# Designing a minibinder against Allobaculum Cas6

The target is the type I-E CRISPR-associated protein Cas6/Cse3/CasE from Allobaculum.

Target sequence: MILTRVKLDTGLRKTLKALSNPNVFHGAVELSQTGNRDRLLWRVDILKKQYYLLILSRRPLDGRVLADQFCRSDSDVESKDYSLLLDRVTEGSKWRFKLAANPTFSVPQDKGRERGKVVSPFRREDQLNWLKKHAEKNGFTLEEGQYDVAAVRQLRIKKYGQKSAAALQEVVYEGMLTVSDPEKLKLALVNGIGRGKAYGMGLMTLVSCHG

Starting minibinder: DFDFFDFDDDDVDLKEFIERFYDYLKRNIKDEEELEKAEAVVEEFLEDFGFNEEILDGEDADILKGLLLVIMVYFGLDDYDDDYYFLDYLFDNF

In silico complex, binder last:
């Protein structure tokens, strides 16, 4: 697994367009793949007012495809071996985490419907409950008071040739987790958590609690 | 807090969009000197990126929305936190 960091140049029209329409980032990330098509995870992060694109991939990416679209220079694309992080994910270890996700629930219809309607939760409590359910499935535990919703946004997705944008809720979760099943958590880290992976959601990142 | 959904039509009225963004700035920046600075930055960036047309097409509207998002981050008005130690620690400490 390879983690790639792209330092975005917000002086470029292409970068500005991608920041308002995640489908532009999706297209560029797909185009940067080498060999067979694989599922990619990506997220936009901000550090010291600088925008970055993070990409988790199975194979090396063509960094020139990313740099030509979004960077000032080729040196603004860097990659590292993610296996070094994954090897530190051990039972009982504690991590700070960040996850941008699209939480959804099935809501039963009033009459005669077999399939529930899929909706995103408006209440912070329901957004947190979604994360707790995914923690149980994905081999980590969350303690009350050690995690929260850091941000809620609406993503606008404009597909090529469509008249109107689709809207997806993005919830940013931050906090601390404890590893209960390392193999399940490692699978979740590489496969992503929840929906909207094509639009920069589902990538959970971990950092050591020491800072 | 600023609703970009209201401006998803193919054509965007630049004046209306920017007036609503100035209203947003006034609601969220309490210090009068900082508000004047933010308004001046918006005007400068609109000029630098060539947003002088009355009606914008869908591509130029998307670029404008991206520019306004960057300005919001610059002034600490977005939901994105600037996590100085998190992102640096993540990439440098595998």
């Amino acid at each position: 697994m390879i983690l790639t960091r792209v330092k975005l140049d917000t002086g470029l029209r292409k970068t500005l367009k991608a920041l308002s329409n995640p489908n532009v980032f999706h297209g560029a990330v797909e185009l940067s793949q080498t060999g067979n098509r694989d599922r990619l995870l990506w997220r936009v992060d901000i550090l010291k007012k600088q925008y970055y694109l993070l990409i988790l991939s199975r194979r090396p990416l063509d960094g020139r495809v990313l740099a030509d679209q979004f960077c000032r220079s080729d040196s603004d694309v860097e990659s590292k071996d993610y296996s070094l992080l994954l090897d530190r994910v051990t039972e009982g270890s504690k991590w700070r985490f960040k996850l941008a996700a699209n939480p959804t629930f099935s809501v039963p219809q009033d009459k005669g419907r077999e399939r529930g309607k899929v909706v995103s939760p408006f209440r912070r409590e329901d957004q947190l409950n979604w994360l707790k359910k995914h923690a149980e499935k994905n081999g980590f535990t969350l303690e009350e008071g050690q995690y929260d919703v850091a941000a809620v946004r609406q993503l606008r997705i404009k597909k090529y040739g469509q008249k109107s944008a689709a809207a997806l809720q993005e919830v940013v979760y931050e906090g601390m987790l404890t590893v209960s099943d390392p193999e399940k958590l490692k699978l979740a880290l590489v496969n992503g958590i929840g929906r909207g992976k094509a639009y920069g959601m589902g990538l959970m990142t971990l950092v050591s609690c020491h800072g | 807090d600023f609703d970009f959904f209201d401006f998803d039509d193919d054509d965007v009225d630049l004046k209306e969009f920017i007036e609503r963004f100035y209203d947003y700035l006034k609601r969220n920046i309490k210090d009068e000197e900082e508000l004047e600075k933010a308004e001046a930055v918006v005007e400068e960036f609109l000029e630098d990126f060539g947003f002088n047309e009355e009606i914008l097409d869908g591509e130029d509207a998307d670029i404008l929305k991206g520019l306004l998002l960057v300005i919001m981050v610059y002034f600490g008005l977005d939901d994105y936190d600037d996590d100085y130690y998190f992102l640096d620690y993540l990439f440098d400490n595998f």

All structures and binding effects described here were computed, and none was measured.

## Helices 3 and 4 and their neighboring loops

The first mutant combined Asp81→Asn and Phe91→Trp. Binder Asp81 grazed target Ile46, while Phe91, in helix 4, lay against the target's Leu3, Arg5 and Glu78 through Lys80, with a backbone hydrogen bond to Lys80. The pair was predicted to improve binding and was kept. Asn81 made no lasting contact here, but Trp91 preserved the old contacts and added target Thr4. The larger ring may cover these strands better, though neither substitution was tested alone.

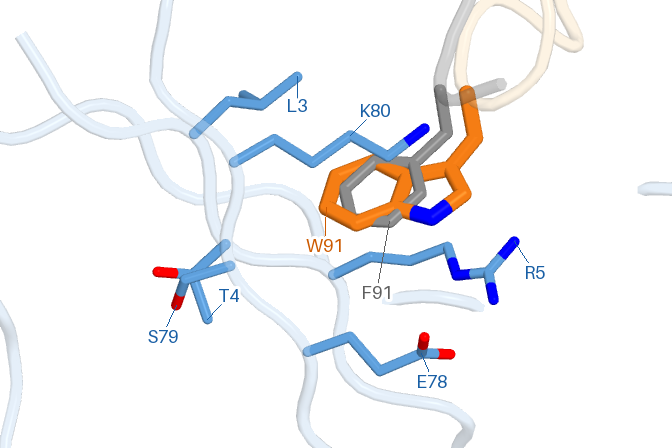
Phe91→Trp near target Leu3, Thr4, Arg5 and Lys80, with the old side chain gray, the new one orange and target residues blue. Here and below, any dashes link polar atoms that lie close in one sampled model; the discussion ignores those that don't recur across predictions.

Next came Glu59→Phe and Phe94→Tyr. Glu59, in helix 3, formed a salt bridge with target Lys17, and the terminal Phe94 rested on target Leu3, Lys80, Tyr82, Leu84 and Leu85. The modelled interaction got much weaker, and both were dropped. Phe59 lost hold of the target, and Tyr94 kept all but Leu84. The missing bridge or a hydroxyl in a greasy site could have contributed.

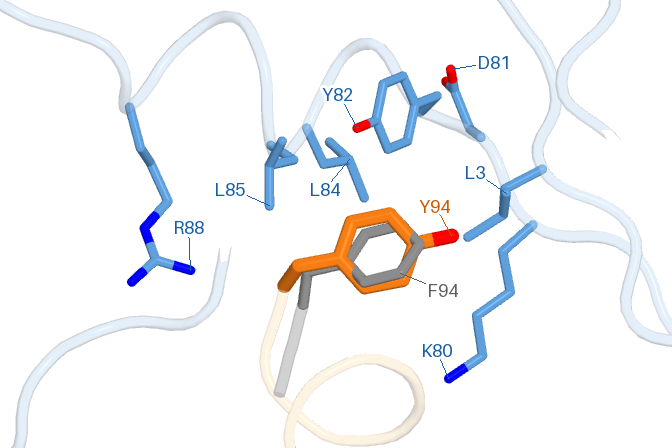
Phe94→Tyr beside target Leu3, Lys80, Tyr82 and Leu85.

Asn81→Asp, Tyr84→Asp and Leu87→Ile followed. In this comparison Asn81 had no stable partner, Tyr84 brushed target Glu174, and Leu87 brushed target Arg96 and Val207. Predicted binding hardly changed, so none was kept. Both aspartates made only glancing contacts, while Ile87 settled against target Arg5, Asp45, Tyr52 and Leu54 without a net benefit.

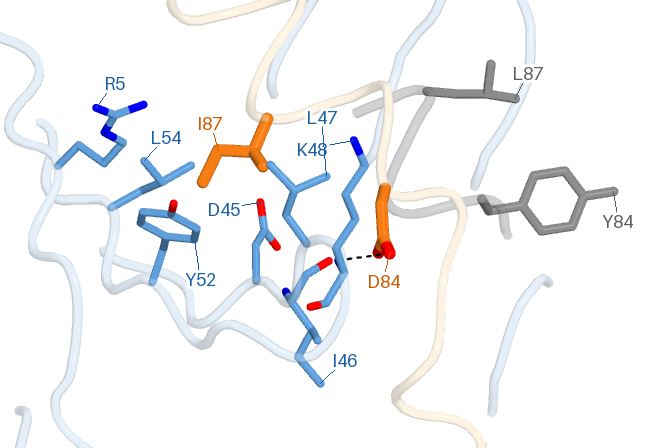
Leu87→Ile and Tyr84→Asp near target Leu47, Tyr52 and Leu54, with the old binder overlaid on the new pose.

Another mutant carried Tyr74→Glu, Tyr80→Arg and Phe86→Tyr. Tyr74 made a backbone hydrogen bond to target Lys49, Tyr80 had no steady partner in this model, and Phe86 skimmed target Leu47. The set was expected to enhance affinity and became the best design so far. Glu74 retained the bond, and Arg80 lay against target Ile46 and Arg153 despite the like charge. Tyr86 nestled against target Phe97, Lys98, Thr205 and Val207, hydrogen-bonding to the Lys98 backbone and to Thr205. This polar anchoring plausibly helped, although it was not isolated.

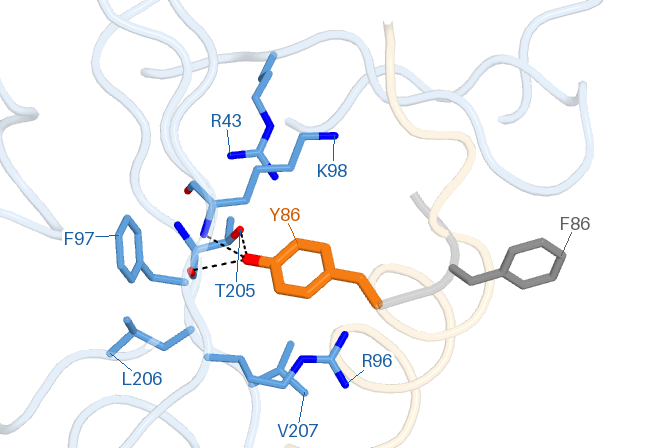
Phe86→Tyr among target Phe97, Lys98, Thr205 and Val207, with the old binder overlaid on the new pose.

Leu67→Ala and Glu74→Lys altered helix 3, where Leu67 leaned on target Leu16 and Glu74 bonded to target Lys49. Modelled affinity stayed about level, and neither was adopted. Ala67 scarcely reached Leu16. The bond at position 74 survived the charge reversal, as suits an interaction made through the backbone.

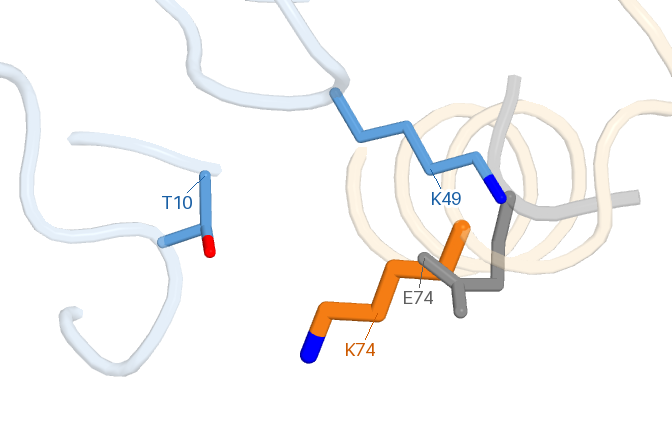
Glu74→Lys beside target Thr10 and Lys49.

Arg80→Gln, Tyr86→Trp and Trp91→Gln were tried together. Arg80 contacted target Ile46 and Arg153, Tyr86 bonded to target Lys98 and Thr205, and Trp91 covered the strands around target Leu3 and Lys80. This mutant was predicted to impair binding and was discarded. The pose shifted: Gln80 touched only lightly, Trp86 moved to target Leu47 and Leu54, and Gln91 disengaged. Losing both aromatic anchoring sites probably outweighed new hydrogen bonds from binder Asp92 to target Ser208.

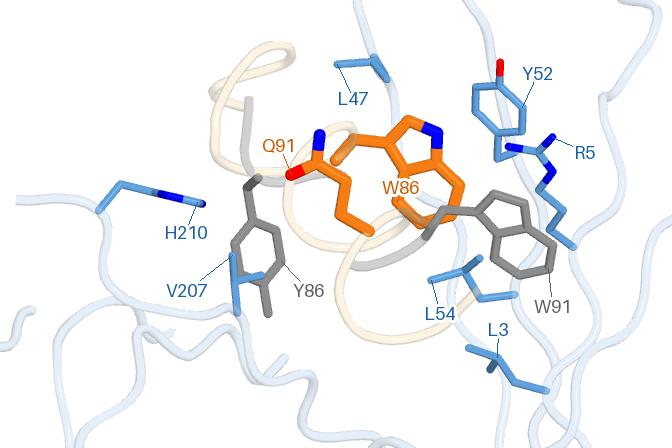
Tyr86→Trp and Trp91→Gln with target Leu3, Arg5, Leu47 and Leu54.

Asp62→Gln was paired with Arg80→Trp. Asp62 contacted the target's Lys17, Ser20 and Asn21 and formed a salt bridge with its Lys158; Arg80 lay beside target Ile46 and Arg153. With predicted binding essentially unchanged, the pair was set aside. Gln62 kept the hydrogen bonds but lost the bridge, while Trp80 added target Tyr51 and removed a like-charge pairing. These effects may have been small or cancelled out.

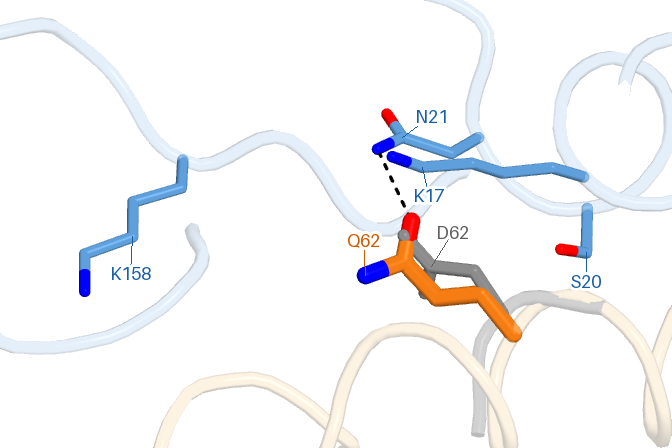
Asp62→Gln near target Lys17, Ser20, Asn21 and Lys158.

Tyr84→Glu, tested alone, replaced a loop ring that rested on target Lys48. The modelled interaction got stronger, and the substitution was carried forward. Glu84 only grazed target Leu47 and Lys48, while binder Asp60 regained a salt bridge with target Arg13. Negative charge may suit this lysine-rich loop, but no direct bridge from Glu84 appeared, and Asp84 had brought no gain in its earlier combination.

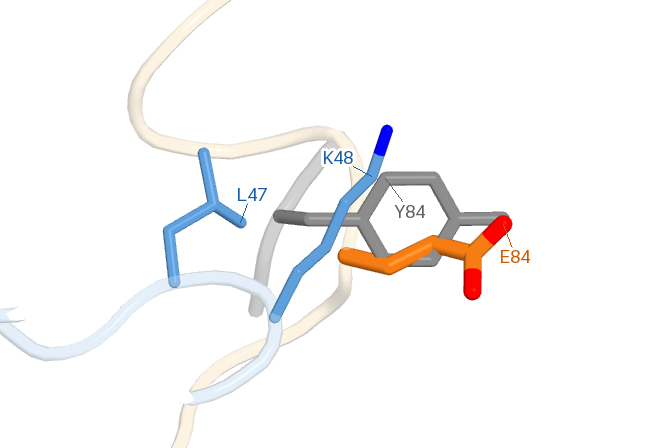
Tyr84→Glu next to target Leu47 and Lys48.

## Contacts along the target's Arg13 helix and elsewhere

Phe49→Tyr, Glu74→Thr and Asn93→Arg formed the next mutant. Phe49, in helix 2, sat against target Gly11, Arg13 and Leu16, with a backbone hydrogen bond to Arg13. Glu74 and Asn93 made backbone bonds to target Lys49 and Arg88, respectively. The combination was expected to hurt and was dropped. Thr74 and Arg93 held their bonds, but Tyr49 kept only its packing against Arg13, and binder Asp60 lost its salt bridge. The hydroxyl may fit this patch poorly, though placing Arg93 near another arginine could also have cost something.

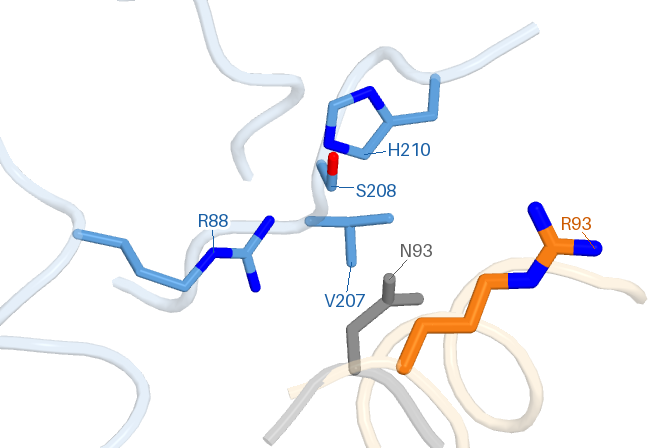
Asn93→Arg near target Arg88, Val207, Ser208 and His210.

Phe5→Trp, Asp8→Tyr and Ile63→Phe enlarged three side chains. Phe5 lay on target Gln154, Arg156 and Ala167, Asp8 brushed target Lys163, and Ile63 sat against target Arg13, Leu16 and Lys17. Predicted affinity fell sharply, and the mutant was rejected. Trp5 moved to target Arg153, Tyr8 met target Arg156, and Phe63 kept its partners, but binder Phe49 lost Arg13 and Leu16. The extra bulk may have displaced Phe49, although no single substitution could be blamed.

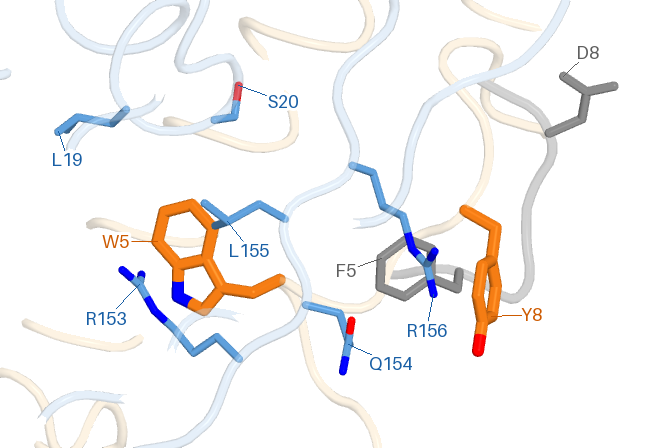
Phe5→Trp and Asp8→Tyr near target Arg153, Gln154 and Arg156, with the old binder overlaid on the new pose.

Leu69→Met came with Tyr85→Gly. Leu69, in helix 3, contacted target Ser20, and the loop residue Tyr85 skimmed target Leu47 and Lys48. Together they were expected to help, giving a new best design so far. Met69 still met Ser20, and Gly85 grazed Leu47, so the contacts do not explain the gain. Glycine might let the loop enter helix 4 more easily.

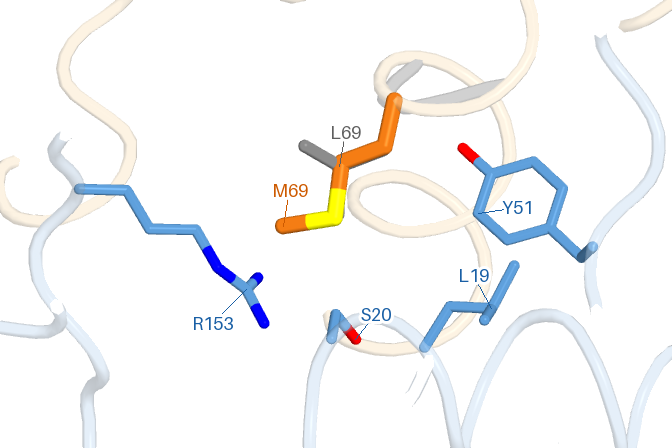
Leu69→Met near target Leu19, Ser20, Tyr51 and Arg153.

Gly58→Glu and Ile63→Val both fell in helix 3. Gly58 had no regular partner, while Ile63 touched target Arg13, Leu16 and Lys17. The predicted effect was negligible, and neither was retained. Val63 kept all three contacts, and Glu58 formed a salt bridge with target Lys158, perhaps too exposed to water to add much.

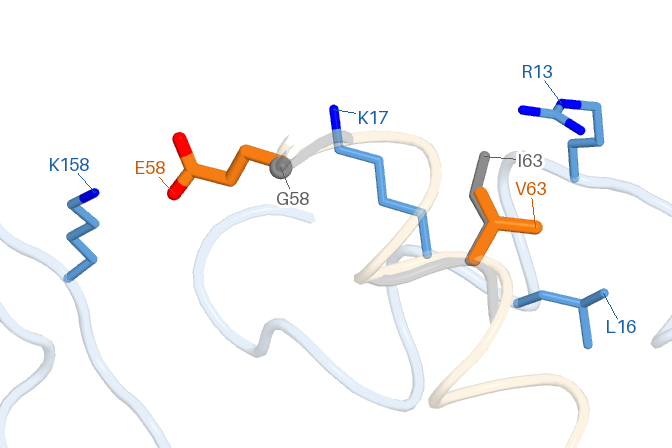
Ile63→Val and Gly58→Glu with target Arg13, Leu16, Lys17 and Lys158.

## The Leu87 and Phe94 sites

Gly58→Glu returned alongside Phe75→Gln and Leu87→Glu. Neither Gly58 nor Phe75 engaged the target, whereas Leu87 was seated on target Leu47, Tyr52 and Leu54. The mutant was expected to reduce affinity and was abandoned. Glu58 barely reached target Lys158, and Gln75 stayed free. Glu87 gained a salt bridge with target Lys98 but left Tyr52 and Leu54 and approached the target's acidic Asp45. Putting charge in this hydrophobic site was the likeliest cost.

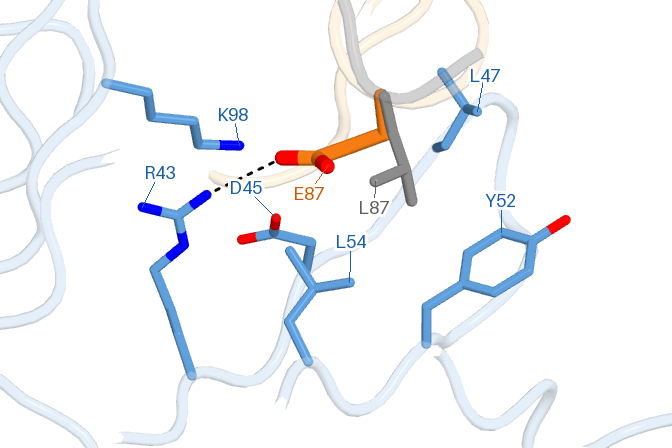
Leu87→Glu among target Asp45, Leu47, Tyr52, Leu54 and Lys98.

Phe94→Leu removed a ring that lay against target Leu3, Lys80, Asp81 and Tyr82. The modelled interaction was about as strong as before, so phenylalanine stayed. Leu94 traded Asp81 for target Leu85, suggesting that this site did not require an aromatic ring.

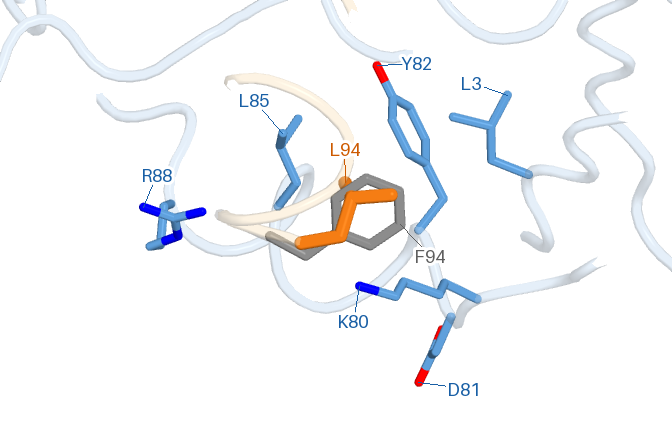
Phe94→Leu beside target Leu3, Lys80, Tyr82 and Leu85.

Phe94→Ile replaced the same ring, on the same four target residues. It too left predicted binding much the same and was not kept. Ile94 held target Leu3, Lys80 and Tyr82, so a smaller hydrophobic group seemed sufficient.

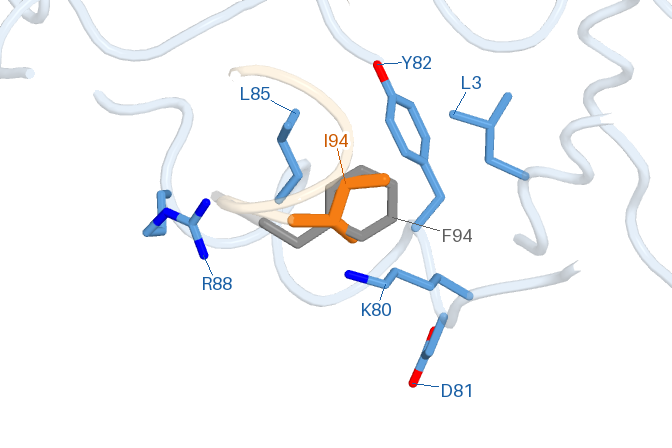
Phe94→Ile beside target Leu3, Lys80 and Tyr82.

## Helix 3 and the target's Arg13 and Lys17

Ile63→Val was then combined with Asp79→Pro. Ile63 contacted target Arg13, Leu16 and Lys17, and the loop residue Asp79 touched target Ala151. Expected affinity barely moved, and both were left out. Each new residue kept its partners, suggesting that neither the extra carbon nor the charge was essential.

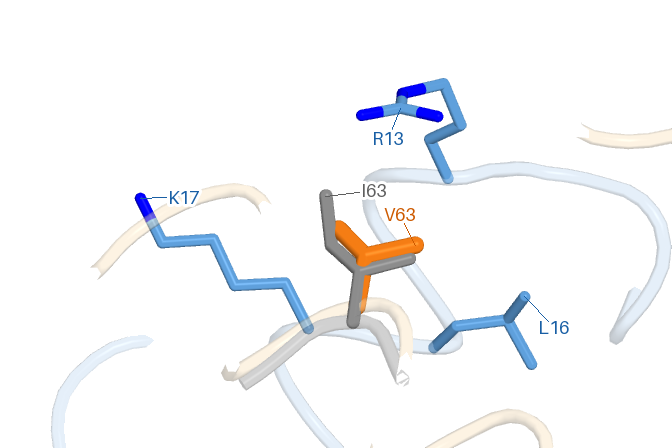
Ile63→Val against target Arg13, Leu16 and Lys17.

Glu59→Arg and Asp60→Gln replaced acids that formed salt bridges with target Lys17 and Arg13, respectively. Binding was predicted to stay about the same, and the pair was not adopted. Arg59 still lay against Lys17 and Gln60 disengaged, leaving neither bridge. The bridges thus seemed dispensable, making the loss of one a poor explanation for the large predicted drop with Glu59→Phe and Phe94→Tyr.

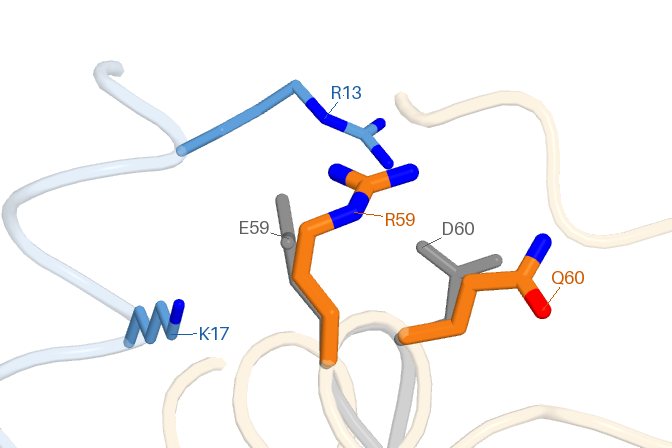
Glu59→Arg and Asp60→Gln near target Arg13 and Lys17.

## What the target favors

The best design overall came from the Leu69→Met and Tyr85→Gly mutant and also carried Tyr74→Glu, Tyr80→Arg, Asp81→Asn, Tyr84→Glu, Phe86→Tyr and Phe91→Trp. It was predicted to bind far better than the start, with a confidently modelled interface.

Final minibinder: DFDFFDFDDDDVDLKEFIERFYDYLKRNIKDEEELEKAEAVVEEFLEDFGFNEEILDGEDADILKGLLMVIMVEFGLDDRNDDEGYLDYLWDNF

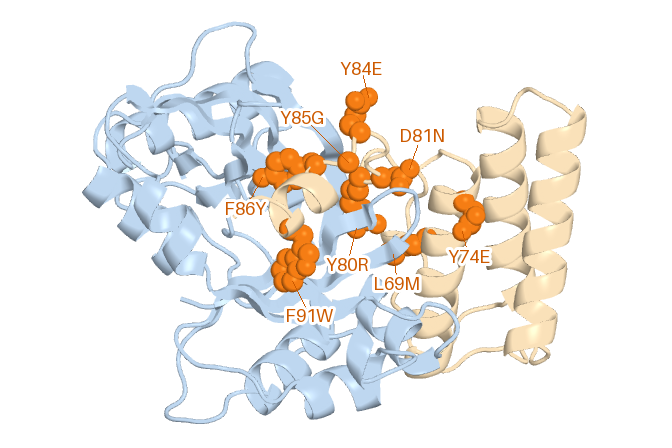
The final complex, with the target pale blue, the binder pale orange and side chains that differ from the start as orange spheres.

The predictions favored an interface carried by hydrophobic anchors. In binder helix 4, these were a hydrogen-bonding tyrosine at 86 against target Lys98 and Thr205, an aliphatic side chain at 87 on target Leu47, Tyr52 and Leu54, and tryptophan at 91 over the target's Leu3 and Lys80 strands. Position 94 accepted phenylalanine, leucine or isoleucine. Binder Phe49 and isoleucine or valine at 63 covered the target's Arg13 helix, while Phe5 lay by target Arg156.

Glutamate was favored over tyrosine at binder position 84, and Met69 with Gly85 as a pair. Position 74 bonded through its backbone whatever its side chain, and helix 3's salt bridges appeared to add little.

The predictions argued against charge at 87, replacing Tyr86 and Trp91, tyrosine at 49 or 94, phenylalanine at 59, and extra bulk at 5, 8 and 63, although each warning came from a mutant with several substitutions.